The target was a bacterial UPF0033 domain-containing protein, possibly a single domain of a longer chain. Its site centered on a helix bearing aromatic, aliphatic and basic side chains, together with the loop leading into it.

Target sequence: MKADKTLDIKGQVCPYTFVRSKLAIEKMSLGEVLEIITDHRPASENVPKSMENEGQKVLKIEQTAEKEWRILVRKDREKKK

Starting minibinder, 72 residues: SMPLNRLIELVRNLSDEDVDKVRNRMADDPEVKRVFDEFATSVKAGLPPPAQITEDIVEIFLEEVVDWIEDQ

The two are predicted to dock like this:
């Protein structure tokens, strides 16, 4: 599955993993897919959960190495301003 | 970097009240608010921002601060 934008957050821990992910997807257009690469196991669980809580669609969570996860999220909801 | 230095300059020139207004306009999320406050507190104290506040966060904060200032 192809992503429209890749956000590499290896080396970061919560809450910066979530903050960077949220800010990245907020600047994207509806229907676009954000790929998030993390080496922080709690983020592999918490970022997808937070994205779904905000109305985005988690398409895939994949462990790609011993300490690396790939998360695909489709932007399904605009931020109200 | 130029985005970082510009953001620092703008935030230092905002009153504490205006920092609160910008924060509340740019974010509903308490984690995003906390990260912005952490940035503002550090730079107003003459300290470097936390290292975990990466350039992509800086660019977004800069855009939001500039937009807020221009709307005033």
């Amino acid at each position: 599955m192809k992503a429209d934008k890749t956000l590499d957050i290896k080396g970061q821990v919560c809450p910066y993993t979530f903050v960077r992910s949220k800010l990245a997807i907020e600047k994207m257009s509806l229907g676009e897919v954000l790929e998030i690469i993390t080496d922080h196991r709690p983020a592999s669980e918490n970022v997808p959960k937070s994205m779904e809580n905000e109305g985005q669609k988690v398409l895939k969570i994949e462990q790609t190495a011993e300490k690396e996860w790939r998360i695909l999220v489709r932007k399904d909801r605009e931020k109200k301003k | 970097s130029m985005p970082l230095n510009r953001l620092i300059e703008l935030v230092r020139n905002l009153s504490d009240e205006d920092v609160d207004k910008v924060r509340n306009r740019m974010a509903d999320d308490p984690e995003v608010k906390r990260v912005f406050d952490e940035f503002a507190t550090s730079v107003k104290a003459g300290l470097p921002p936390p290292a975990q506040i990466t350039e992509d966060i800086v660019e977004i904060f800069l855009e939001e601060v500039v937009d807020w200032i221009e709307d005033q």

Every structure and outcome here reflects a computational prediction of the interface, and none was measured in a laboratory.

Glutamate in place of Val66 was predicted to be neutral. Neither side chain at this position in the binder's fourth helix made steady contact with the target, which probably explained the indifference. The starting sequence remained the working design, the one against which each variant was compared.

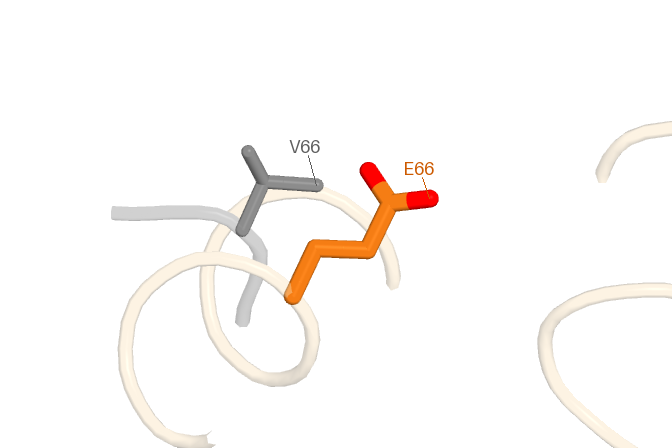
Glutamate (orange) in place of Val66 (gray), with no target residue (blue in other close-ups) near enough to be drawn. Only one of the repeated predictions is pictured each time, with dashes for its possible hydrogen bonds; the text follows the consensus of the predictions, so the two can differ.

Glycine in place of both Ala27 and Glu38, with histidine in place of Gln52, ranked lower. Ala27 had only grazed target Lys79, but Glu38 had hydrogen-bonded to target Tyr16, and Gln52 had rested against target Gln12 and Tyr16. The variant could not be placed reliably on the target, and no single mutation could be blamed.

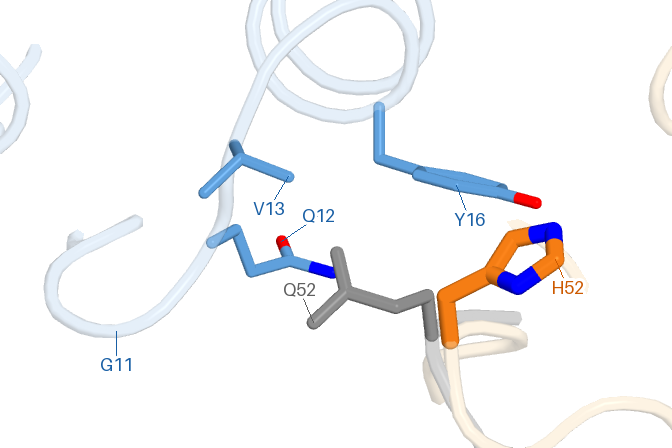
Histidine in place of Gln52, overlaid on the earlier pose beside target Gly11, Gln12, Val13 and Tyr16.

Tyrosine in place of Glu31 was computed to be unfavorable. The glutamate, in the binder's third helix, had lain against target Phe18. Pairing two aromatic rings might have seemed attractive, but no dependable binding arrangement emerged, perhaps because the ring needed more room than the site offered.

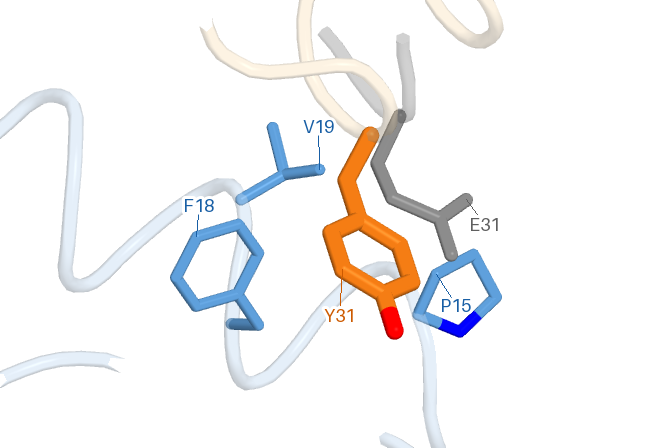
Tyrosine in place of Glu31, overlaid on the earlier pose beside target Pro15, Phe18 and Val19.

Isoleucine in place of Met26, aspartate in place of Glu38 and tryptophan in place of Ile57 were together predicted to be deleterious. The Met26 backbone had hydrogen-bonded to target Lys79, Glu38 had bonded to target Tyr16, and Ile57 had nestled against target Arg20 and Leu23. The variant's placement was uncertain, so crowding by tryptophan remained only one possible cause.

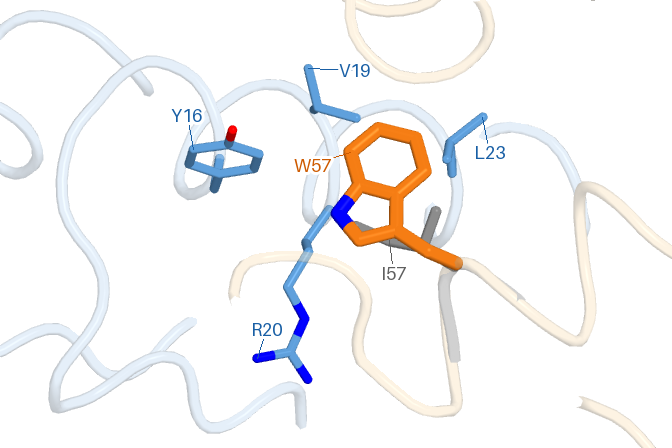
Tryptophan in place of Ile57, overlaid on the earlier pose beside target Tyr16, Val19, Arg20 and Leu23.

Asparagine in place of Gln52 ranked about level with the working design and was not kept. The binder adopted a different pose, in which this shortened loop residue lost its hold on target Gln12 and Tyr16. The contacts did not explain why that loss was tolerated.

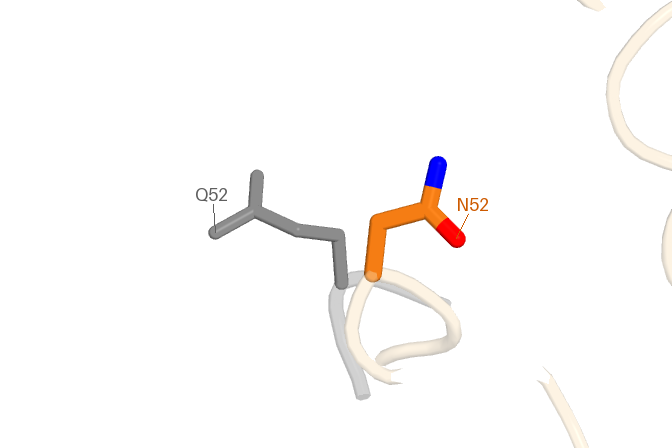
Asparagine in place of Gln52, with the old binder overlaid on the new pose and no target residue close enough to draw.

Threonine in place of Glu31, tryptophan in place of Gln52 and leucine in place of Ile60 ranked far lower. The original residues had touched separate patches of the target: Phe18, then Gln12 and Tyr16, then Leu23 and Lys27. Disturbing these together may have been why no reliable pose was found.

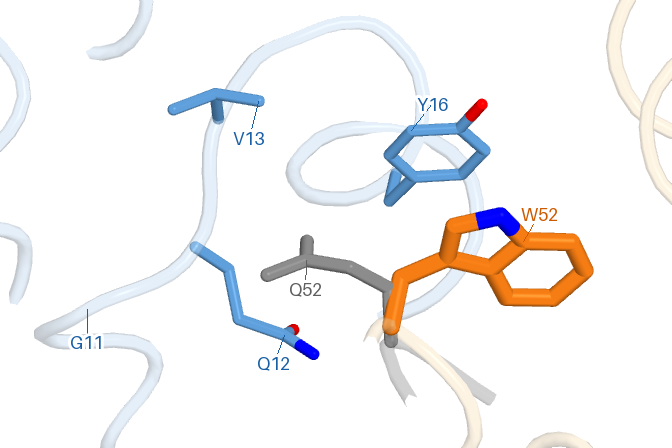
Tryptophan in place of Gln52, with target Gly11, Gln12, Val13 and Tyr16.

Serine in place of Ala27, aspartate in place of Glu38 and tyrosine in place of Ile60 were computed to be strongly favorable, and all three entered the working design. Ser27 still just brushed target Lys79, Asp38 gave up the hydrogen bond to target Tyr16, and Tyr60 lay against target Leu23 without the former contact to Lys27.

Elsewhere, binder Gln52 gained a hydrogen bond to the backbone of target Gly11, and binder Ile53 settled against target Tyr16. The binder lost its Met26 bond to target Lys79, its Val35 contact with target Val19 and its Glu63 salt bridge with target Lys27. Better seating of the binder's loop may have outweighed those losses, though no mutation could be credited alone.

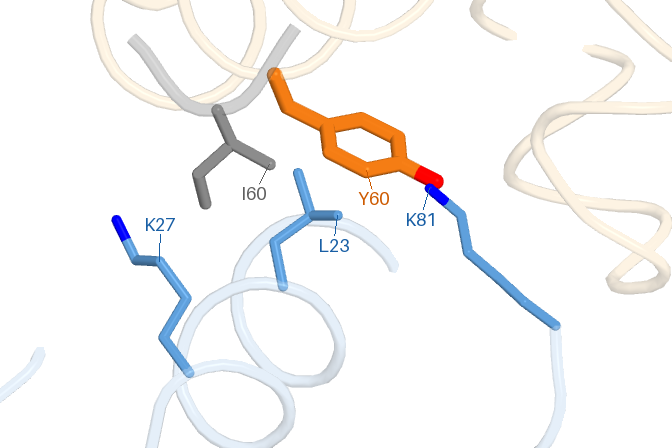
Tyrosine in place of Ile60, with target Leu23, Lys27 and Lys81.

Tryptophan in place of Glu31 was predicted to be strongly deleterious. In the working design the glutamate touched target Pro15 and Phe18, whereas tryptophan kept only Pro15, and the pose changed. Together with the tyrosine result, this suggested that large aromatic groups fitted poorly here.

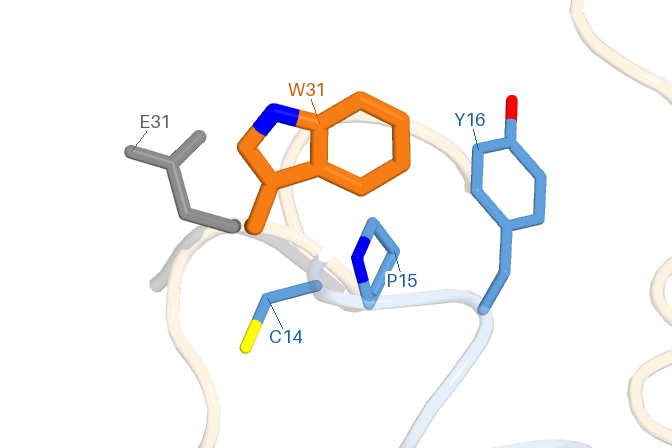
Tryptophan in place of Glu31, with the old binder overlaid on the new pose beside target Cys14, Pro15 and Tyr16.

Methionine in place of Arg34 ranked higher and was carried forward. Both side chains reached from the third helix to target Pro15, and binder Ile57 gained a contact with target Tyr16. A flexible, uncharged side chain probably suited proline's nonpolar ring better than arginine did.

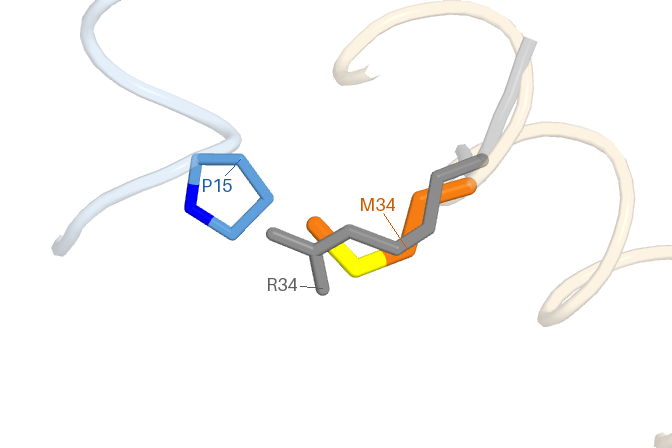
Methionine in place of Arg34, with target Pro15.

Tyrosine in place of Gln52 was computed to be strongly unfavorable. The glutamine side chain had hydrogen-bonded to the backbone of target Gly11 and Val13 while lying against Gln12 and Tyr16, and its own backbone had bonded to target Gln12. The variant had no trustworthy pose, plausibly because a rigid ring could not reproduce the slim amide's bonding geometry.

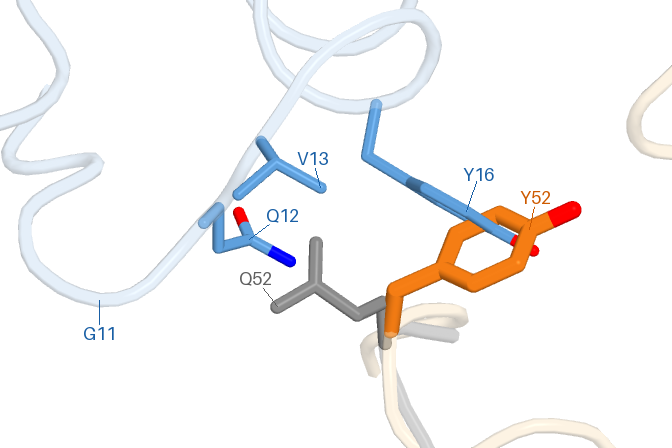
Tyrosine in place of Gln52, overlaid on the earlier pose beside target Gly11, Gln12, Val13 and Tyr16.

Glycine in place of Gln52, with methionine in place of both Ile53 and Glu55, ranked far lower. Gly52 scarcely reached target Gln12 and Tyr16, Met53 preserved the contact with Tyr16, and binder position 55 still had no steady partner. Binder Tyr60 picked up target Glu26, but binder Asp29 stopped packing against target Lys22 and binder Thr54 lost its hydrogen bond to target Arg20. Removal of the glutamine's bonds was a likely cause, although it was not isolated.

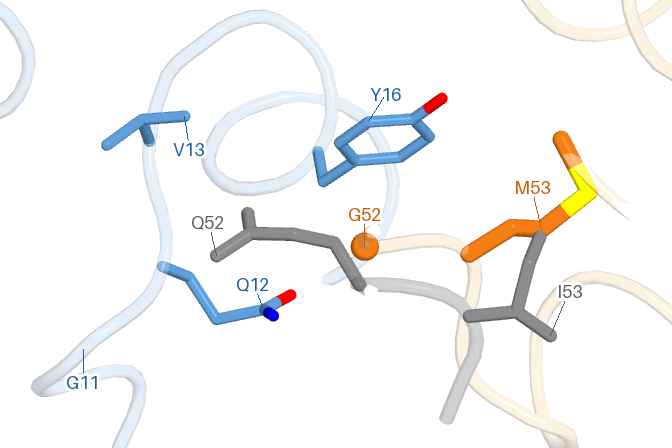
Glycine in place of Gln52 and methionine in place of Ile53, with target Gly11, Gln12, Val13 and Tyr16.

Serine in place of Asp29 was predicted to be beneficial and joined the working design. This loop aspartate had formed a salt bridge with target Lys22 but had also sat near the negative charge of target Glu54. Serine still leaned on Lys22, so relief from repulsion may have been worth more than the bridge. Binder Glu31 also gained a hydrogen bond to target Ser50 and binder Val32 a contact with target Lys22, while binder Ile57 parted from target Tyr16.

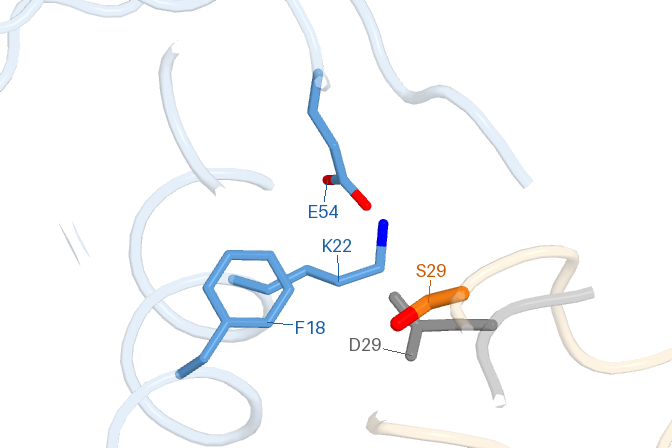
Serine in place of Asp29, with target Phe18, Lys22 and Glu54.

Isoleucine in place of Pro50 was predicted to be neutral and was not adopted. The loop proline had only skimmed target Tyr16, whereas isoleucine made fuller contact. Why the added packing brought no benefit was not evident.

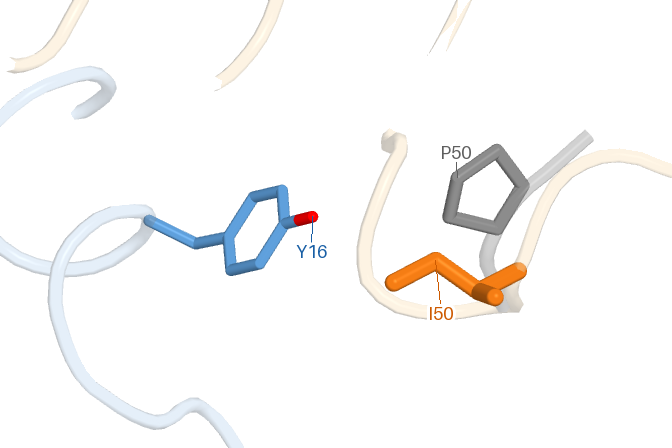
Isoleucine in place of Pro50, with target Tyr16.

Histidine in place of Asp28 left the ranking essentially unchanged, so aspartate stayed. A hydrogen bond between the backbones of this loop residue and target Lys81 gave way to one from the histidine side chain, along with some packing. Lys81 ended the target chain, where mobility may have made the exchange unimportant.

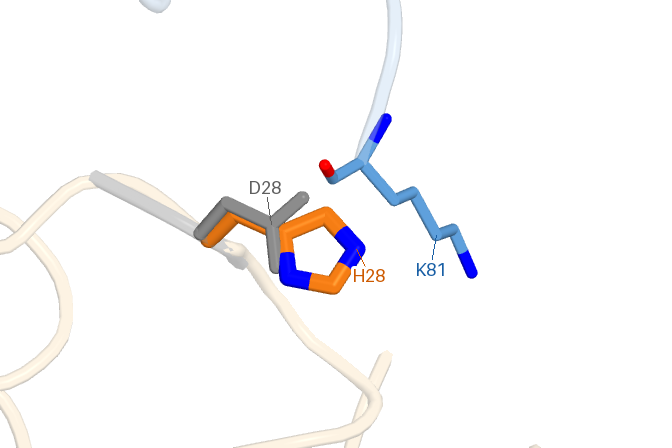
Histidine in place of Asp28, with target Lys81.

Tyrosine in place of Arg25 was computed to be neutral and was set aside. The arginine, in the second helix, had bonded through its backbone to target Lys81, while tyrosine made only glancing contact with that residue.

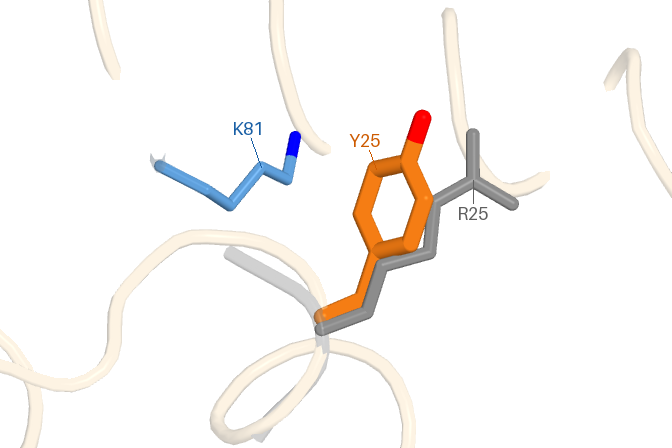
Tyrosine in place of Arg25, with target Lys81.

Glutamine in place of Arg25 ranked about the same as the working design, which kept its arginine. Glutamine had no lasting contact with the target, so both mutations here implied that the bond to target Lys81 contributed little.

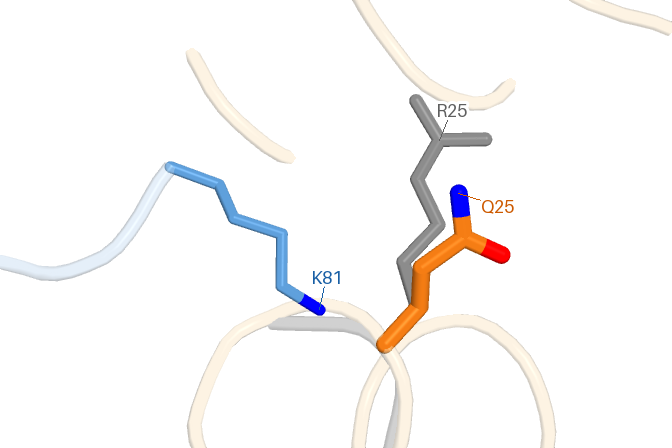
Glutamine in place of Arg25, with target Lys81.

Glutamine in place of Glu31, asparagine in place of Asp56 and serine in place of Tyr60 were predicted to be strongly deleterious. Gln31 stayed against target Pro15 and Phe18 but lacked the bond to target Ser50. Asn56 offered target Arg20 a hydrogen bond where aspartate had supplied packing and a salt bridge, and Ser60 met target Leu23 with a much smaller side chain. Lost charge and reduced nonpolar surface could both have mattered, but their effects could not be separated.

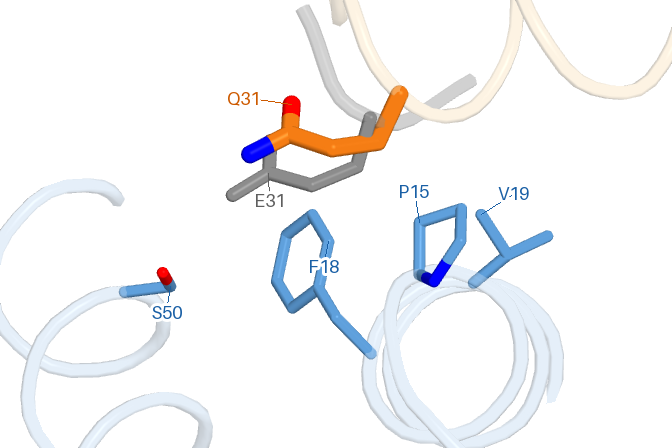
Glutamine in place of Glu31, with target Pro15, Phe18, Val19 and Ser50.

The best design overall carried Ser27, Ser29, Met34, Asp38 and Tyr60. It ranked far higher than the start, and its interface was predicted with confidence.

Final sequence: SMPLNRLIELVRNLSDEDVDKVRNRMSDSPEVKMVFDDFATSVKAGLPPPAQITEDIVEYFLEEVVDWIEDQ

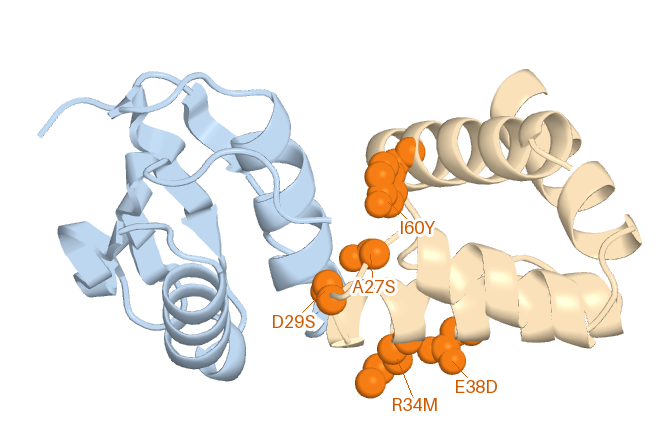
The final complex, with the target in pale blue, the binder in pale orange and side chains that differ from the start as orange spheres.

The predictions favored a binder that met the target's loop with hydrogen bonds and the adjoining helix with mostly nonpolar side chains. Glutamine at binder position 52 supplied the bonds to the backbone of target Gly11 and Val13. Along the helix, binder Met34 covered target Pro15, Val35 and Ile53 met target Tyr16, Val32 and Ile57 met target Val19, and Tyr60 lay on target Leu23. Of these packing residues, only methionine's advantage was shown by a single mutation.

The favored polar arrangement had glutamate at binder position 31 beside target Phe18 and Ser50, and a small, uncharged residue at binder position 29 near target Lys22 and Glu54. It also retained binder Thr54 and Asp56 against target Arg20, though neither was changed alone. The predictions disfavored large aromatic residues at binder positions 31 and 52, arginine at 34 and aspartate at 29, and were indifferent to the mutations tried at 25, 28, 50 and 66.